Designing a minibinder against a DUF4920 domain-containing protein

The target was a DUF4920 domain-containing protein from Bdellovibrio.

Target sequence: MKKMIFVLVTVFSMSAFADKNFGAGAKFADAVPMSKIMKNPESYVGKEVTVSGVIVDVCEKRGCWMQLTSDYQNEKVRIKVNDGEIVFPLESRGKKAAAKGEFKKINLSLEQTKNYLQHIAEENKKPFDPASVKEAMVVYQVQATGAVIQGN

Starting binder: DEEFLKYFSRSQREQLLDMARRYKRRIDALPDDEHREFNRIKQEVVDDLRRVIRENGLDMDAVVSLLMSQNDIPDAPFMLDIKLELTQ

The two are predicted to dock like this:
């Protein structure tokens, strides 16, 4: 008896890689836009929040922080994790991410702002002029227990 | 510089800088994937700075500004973590 060979053309190869969870994970659908938070940021400080954006910076050495874009005046939000519990890959820059954790703010003086931005620019190998800094900044941070980074 | 002398004696300034240099040497000696010792060192920095600030009546923001202005300290992202802990 001859067995017939069926050629089944299945289109499965167009699937993107699944989103990757870190720590306790996070959901994009739970994200609150920074523009909403910034209407009254004090009401969020110390509370759990999910934020989302595009990854623009990742800590090169220990992967213990990243920065996301936001919808608020081109501000970035810093995602900080406990070292060793979550490690963000450098190759994830440019991907969408969400992070869940305690919302915090860090007020900097003008001189602290200049020094902070100088070190970030040096780490990213970008020019920086301290005289361009006219105002002290606030660093908005999520102390994250979970994150998700978008797949392809 | 001269601006810090209204916040610290010269001896206090050198104590803070020597402390920061010792911690930076310990951190720089760690492998990049050494997280546990790095976290321990970070907590030691917080505890030492709290103690020195409290015992000498120092201005916390002036201490942080002094340390962030130096090239021979842990990096500025590390100092954000320190400042956050000191303000809690």
């Amino acid at each position: 008896m001859k067995k017939m060979i069926f050629v089944l053309v299945t289109v499965f190869s167009m699937s993107a890689f699944a989103d990757k969870n870190f720590g306790a994970g996070a959901k994009f659908a739970d994200a609150v836009p920074m523009s909403k938070i910034m209407k009254n940021p004090e009401s969020y400080v110390g509370k759990e929040v999910t934020v989302s954006g595009v990854i623009v910076d990742v800590c090169e050495k220990r992967g213990c922080w990243m920065q996301l874009t936001s919808d608020y005046q081109n501000e970035k939000v810093r995602i900080k994790v406990n070292d060793g519990e979550i490690v963000f890959p450098l190759e994830s820059r440019g991907k969408k991410a969400a992070a869940k954790g305690e919302f915090k703010k860090i007020n900097l003086s003008l001189e602290q702002t200049k020094n902070y931005l100088q070190h970030i620019a040096e780490e990213n190998k970008k020019p920086f002029d301290p005289a361009s800094v006219k105002e002290a900044m606030v660093v908005y941070q999520v102390q994250a227990t979970g994150a998700v980074i978008q797949g392809n | 510089d001269e601006e810090f002398l209204k916040y610290f004696s010269r001896s206090q300034r050198e104590q803070l800088l020597d402390m920061a240099r010792r911690y930076k040497r310990r951190i720089d000696a760690l492998p990049d994937d050494e997280h546990r010792e790095f976290n321990r060192i970070k907590q030691e920095v917080v505890d030492d700075l709290r103690r020195v600030i409290r015992e000498n009546g120092l201005d916390m923001d002036a201490v942080v500004s002094l340390l962030m202005s130096q090239n021979d300290i842990p990096d500025a992202p590390f100092m954000l973590d320190i400042k956050l802990e000191l303000t809690q």

All structures and binding effects described here were computed, and none was measured.

1. The variant K83M was predicted to impair binding. In the binder's fifth helix, K83 had rested against target I106 and formed hydrogen bonds with target Q112 and the backbone of N107. Methionine kept the I106 contact and reached L108, but it had no amino group to make those bonds. The extra nonpolar contact apparently could not replace them, and the starting sequence remained the working design.

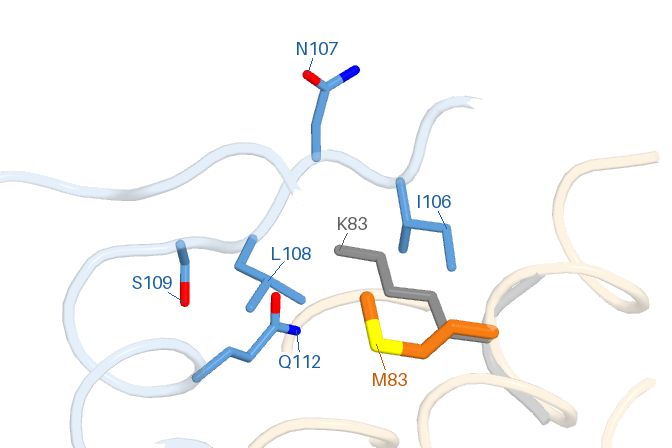
K83M beside target I106, N107, L108 and Q112, with the old side chain in gray, the new one in orange and target residues in blue. Each close-up shows one of several predicted models, with close polar atoms joined by dashes; the text goes by what most predictions agree on, which may be fewer bonds.

2. E34W brought a large predicted loss. E34, in a binder loop, had made a backbone hydrogen bond to target R62. Tryptophan found no lasting partner on the target, and nearby binder D32 lost touch with target K61. The bulky ring may have disturbed the loop, although the contacts alone did not explain so large an effect.

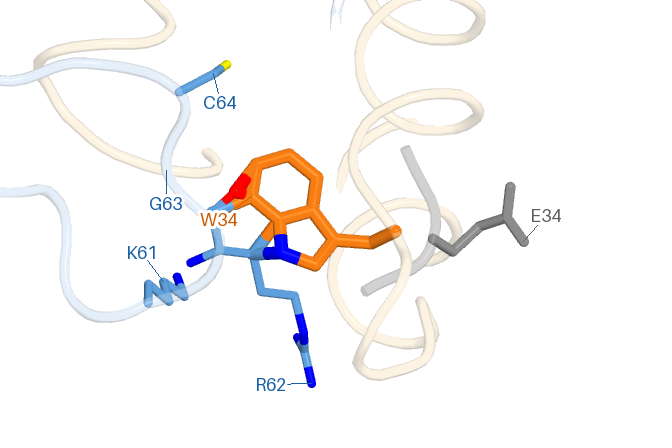
E34W near target K61, R62, G63 and C64.

3. With L80V, predicted binding was essentially unchanged. Binder L80, in the fifth helix, had nestled among target R78, I106, L108, Y116 and V139. The shorter valine reached only I106 and Y116. A smaller hydrophobic side chain thus seemed sufficient for this patch, but it offered no advantage, and leucine stayed.

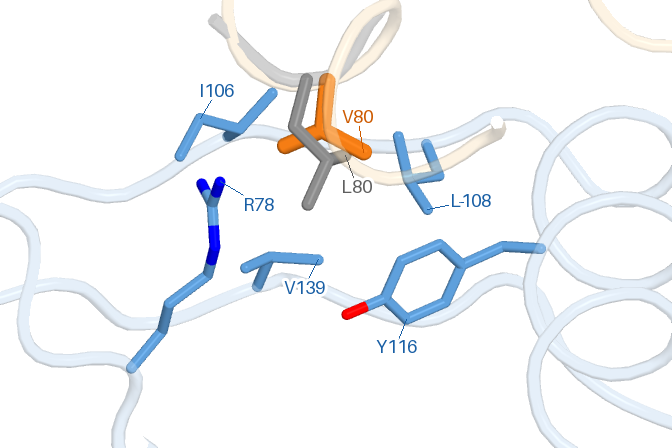
L80V among target R78, I106, L108, Y116 and V139.

4. The K42I variant was predicted to bind more weakly. K42, in the binder's third helix, had formed a salt bridge with target D83 while lying near the positive charge of target K80. Isoleucine removed both the attraction and the possible repulsion, and made no consistent contact of its own. The salt bridge was probably worth more than the repulsion cost.

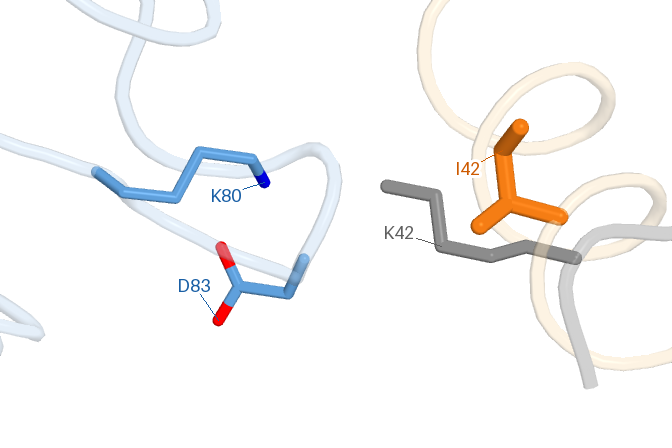
K42I near target K80 and D83.

5. Next came H35Y/F38W, a predicted loss. Both positions lay in the binder's third helix, facing the target loops that carry R62 and D83. Tyrosine kept the histidine's contacts with target R62, D83 and G84, while tryptophan kept the phenylalanine's contacts and added a hydrogen bond to D83. The preceding binder loop changed partners, however, with D32 leaving target K61 for a salt bridge with R62. The larger rings may have shifted the fit, but neither edit could be blamed separately.

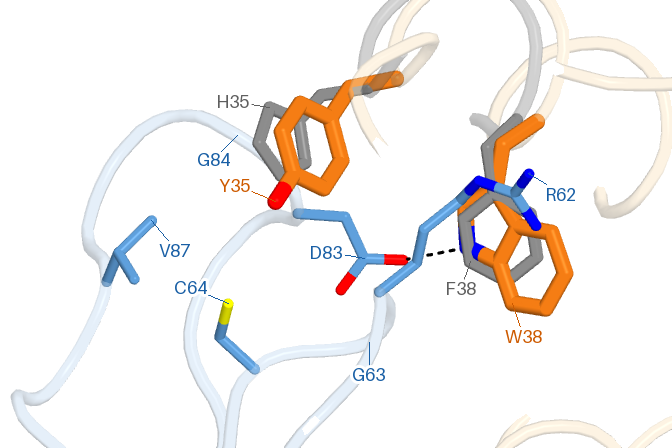
H35Y/F38W against target R62, D83, G84 and V87.

6. L30A/F38I was predicted to impair binding severely. At binder loop position 30, leucine and alanine alike only grazed target R62. At position 38, the phenylalanine ring had lain against both R62 and D83 of the target, whereas isoleucine touched only R62. A flat ring may span those residues better than a branched side chain, though this variant could not separate that effect from the shortening of L30.

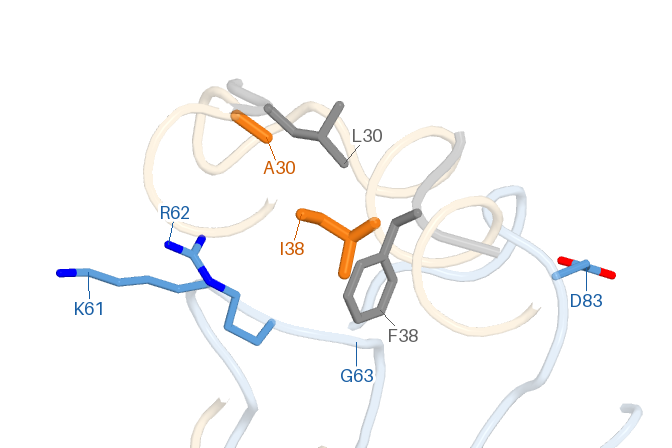
L30A/F38I near target K61, R62, G63 and D83.

7. For S65A, the result was a predicted gain. S65, in the binder's fourth helix, had formed a hydrogen bond with target Q112. Alanine gave that up, but settled against target E111 and made a backbone hydrogen bond to N115, while binder K83 came into closer contact with Q112. Alanine is small and favors helices, which may have helped the two proteins' helices sit together. S65A entered the working design.

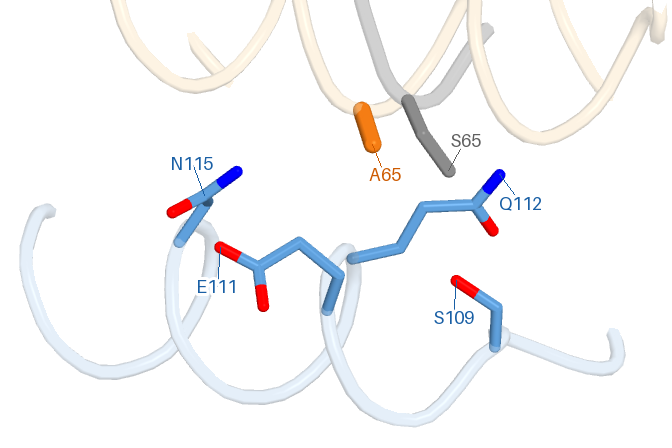
S65A beside target E111, Q112 and N115.

8. P77H was predicted to improve binding. In the working design, P77 of the binder's fifth helix had leaned on target H119. Histidine instead lay against W65 and Q67 on a target strand and formed hydrogen bonds with R78, through both backbone and side chain. H119 lost its contacts with binder D75 and A76, but gained backbone hydrogen bonds from binder M68 and Q70 and a contact with I73. A polar ring seemed well suited to this mix of aromatic and polar neighbors, and the edit was carried forward alongside S65A.

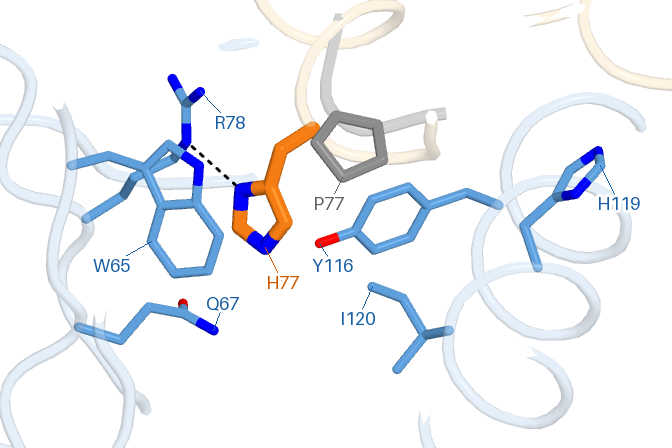
P77H with target W65, Q67, R78 and H119.

9. On its own, L30A was predicted to weaken binding. Position 30 again only brushed target R62, but binder E34 lost its backbone hydrogen bond to that arginine, and binder H77 lost contact with target Q67. Leucine may have supported the loop from within the binder. The loss was smaller than with L30A/F38I, suggesting that F38I had added to the damage there, although the working design had changed in between.

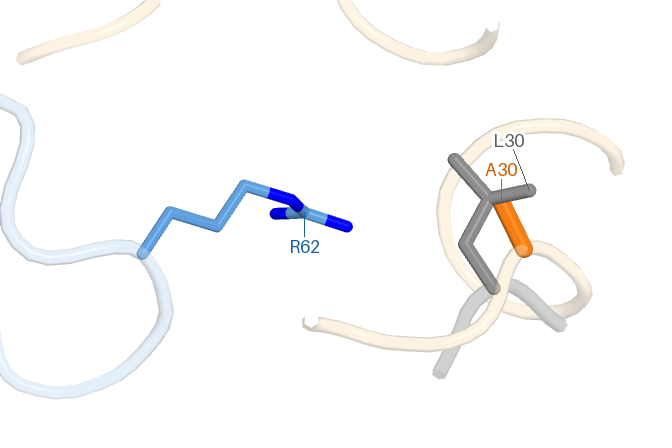
L30A near target R62.

10. A76D made no appreciable difference to predicted binding. A76, in the binder's fifth helix, had touched target Y116 and I120 and made a backbone hydrogen bond to E123. Aspartate kept Y116 and exchanged the others for contact and a hydrogen bond with target H119, which in turn lost its links to binder Q70 and I73. The changes appeared to cancel, and alanine was retained.

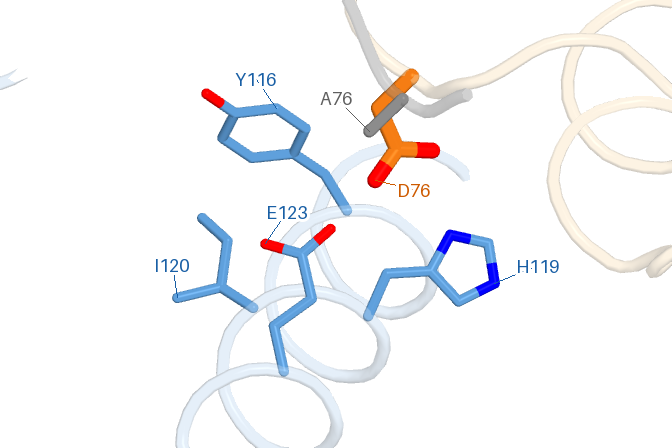
A76D against target Y116, H119, I120 and E123.

11. The pair E34D/A76L was also neutral in the prediction. Leucine at binder position 76 covered target Y116, H119 and I120, but lacked the backbone bond to E123. Aspartate at position 34 made no persistent target contact, and the backbone bonds from binder positions 31 and 34 to target R62 disappeared. Opposing effects could have been hidden here. Still, the result suggested that losing the bond at 34 had not been the whole problem with E34W. Neither edit was kept.

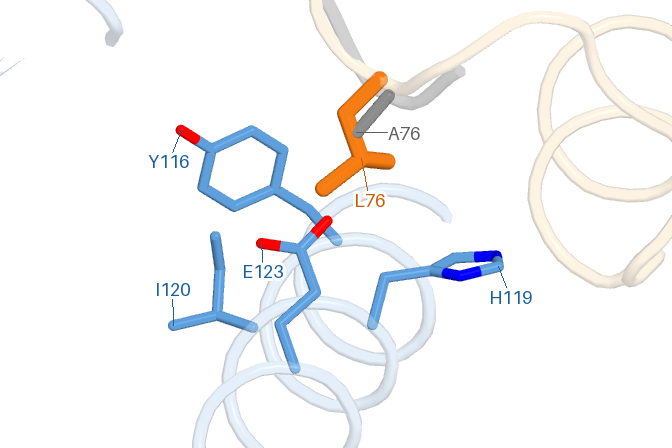
A76L against target Y116, H119, I120 and E123.

12. Q70E left predicted binding about where it was. Q70, in the loop between the binder's fourth and fifth helices, had bonded to target H119 through its backbone, and glutamate did the same. A backbone bond need not depend on the side chain, which probably explained why the added charge mattered so little. The working design kept glutamine.

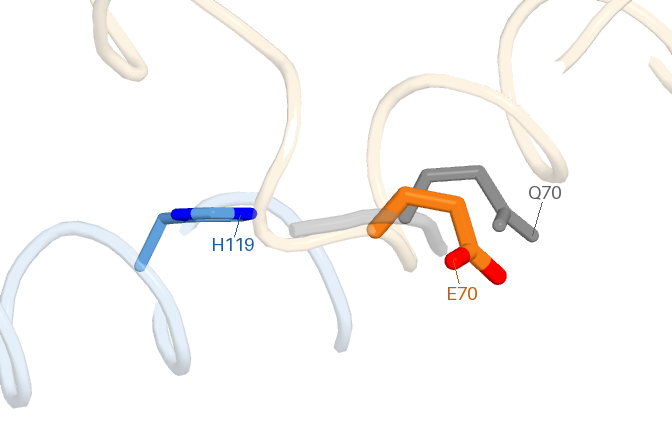
Q70E beside target H119.

13. The D61E/D75S variant was predicted to bind more tightly. In the binder's fourth helix, E61 made the same backbone and side-chain hydrogen bonds to target Q112 as D61 had. At binder loop position 75, serine, like aspartate, made only marginal contact with target E123, while neighboring binder A76 regained contact with target H119. Removing a negative charge near E123 may have eased repulsion, or the longer glutamate may have met Q112 more comfortably. Neither edit was tested alone, and both joined the working design.

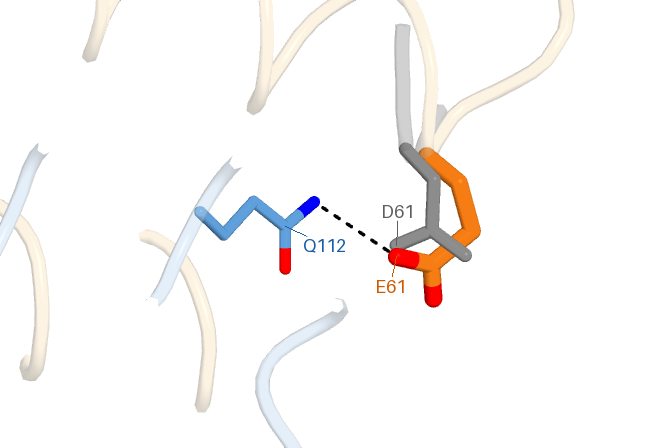
D61E beside target Q112.

14. D32P produced no clear change in predicted binding. Binder D32 had rested against target K61, whereas proline made a backbone hydrogen bond to the adjacent R62. The binder loop seemed to tolerate both the rigid ring and the loss of charge, trading one contact for another. The edit was not adopted.

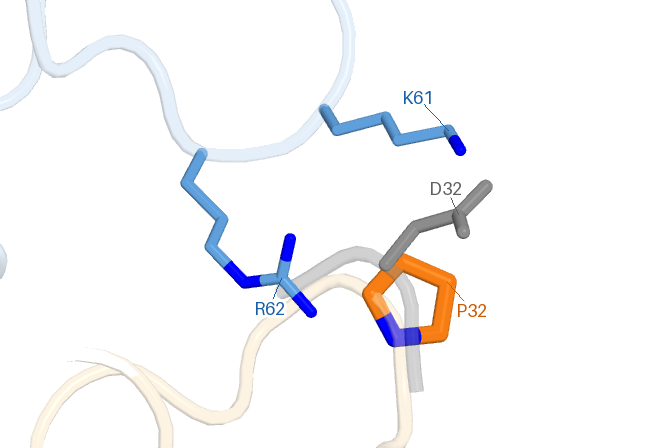
D32P near target K61 and R62.

15. A large predicted loss followed K83D. The binder's lysine had lain along target I106 and reached Q112 and the N107 backbone with hydrogen bonds. The variant could not be placed reliably on the target, so its contacts were unknown. Aspartate is short and negatively charged, and cannot donate such bonds. Together with K83M, this suggested that the site needed a long side chain ending in a hydrogen-bond donor.

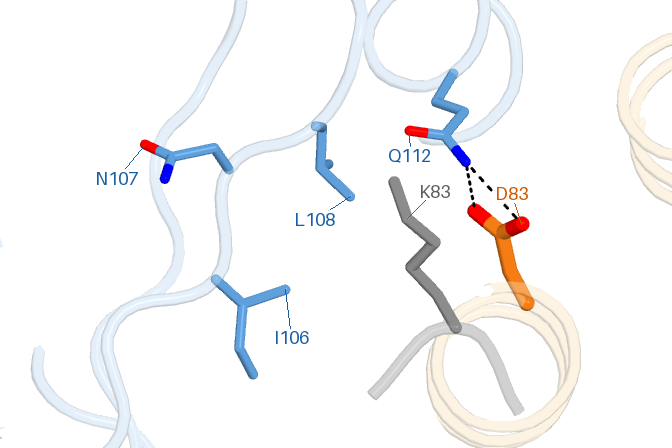
K83D with target I106, N107, L108 and Q112.

16. F38Q/L84Y was predicted to bind far more weakly. Binder F38 had covered target R62 and D83, and binder L84, in the fifth helix, had sat against K104 and I106 on a target strand. No trustworthy arrangement of the complex emerged. Glutamine may have surrendered useful ring contacts and tyrosine may have crowded the strand, but the loss could not be assigned to either edit.

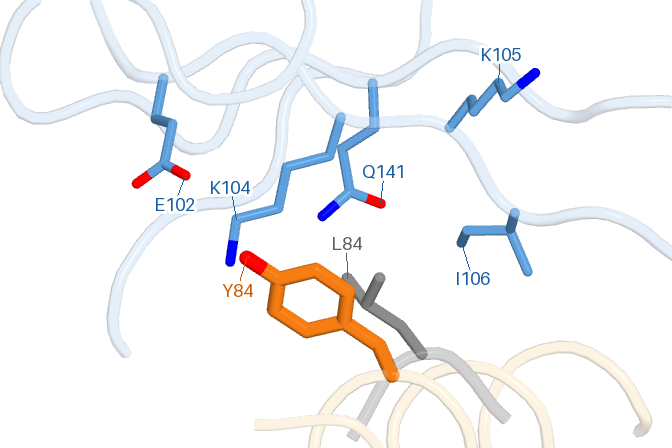
L84Y near target K104, K105, I106 and Q141, with the variant laid onto the earlier design's pose.

17. L30D was predicted to impair binding. Binder L30 had hardly reached target R62, and aspartate formed a salt bridge with it, but neighboring binder P31 lost its backbone hydrogen bond to the same arginine. Since alanine had also fared worse here, the leucine's hydrophobic bulk probably helped to shape the loop, and a new charge pair did not compensate for its removal.

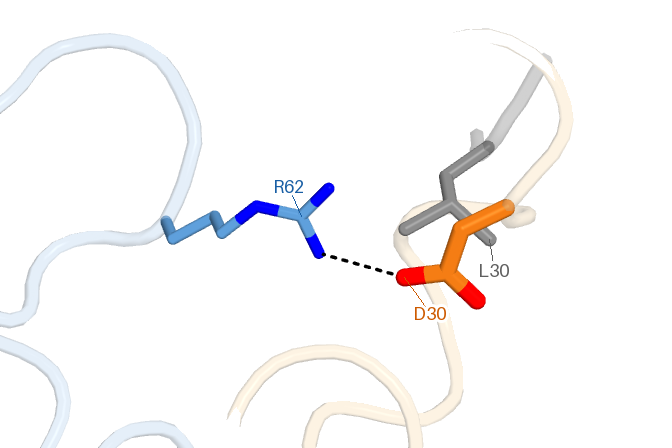
L30D beside target R62.

The best design overall was the working design from variant 13, carrying D61E/S65A/D75S/P77H. It showed a large predicted gain over the starting binder, and its interface was modelled with confidence.

Final binder: DEEFLKYFSRSQREQLLDMARRYKRRIDALPDDEHREFNRIKQEVVDDLRRVIRENGLDMEAVVALLMSQNDIPSAHFMLDIKLELTQ

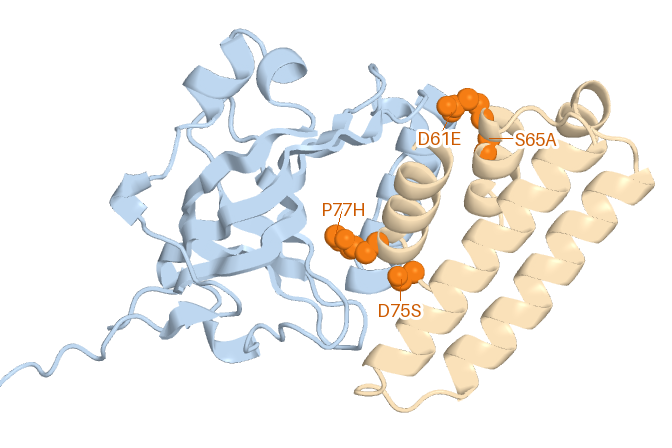
The final complex, with the target in pale blue, the binder in pale orange and the side chains that differ from the start as orange spheres.

Along the target's helix and strands, the predictions favored a small alanine at binder position 65 and a polar ring, histidine, at 77, facing target W65 and R78. They also favored E61 and S75 as a pair. Binder K83 was best left as lysine, with its hydrogen bonds to target N107 and Q112. Binder L80 and L84 supplied hydrophobic contact around target I106, and valine could serve at 80. Binder M68 lay along the target helix and D81 paired with target R78, though neither was varied. Positions 32, 70 and 76 tolerated the replacements tried.

At the target loops bearing R62 and D83, the predictions favored keeping the binder's leucine at 30, its histidine and phenylalanine rings at 35 and 38, and a positive charge at 42. The changes to avoid were tryptophan at 34, a shorter side chain at 30, loss of the lysine at 42 or 83, and the combinations that replaced F38. Across both regions, a new hydrogen bond or salt bridge did not ensure a predicted gain when neighboring contacts were lost along the way.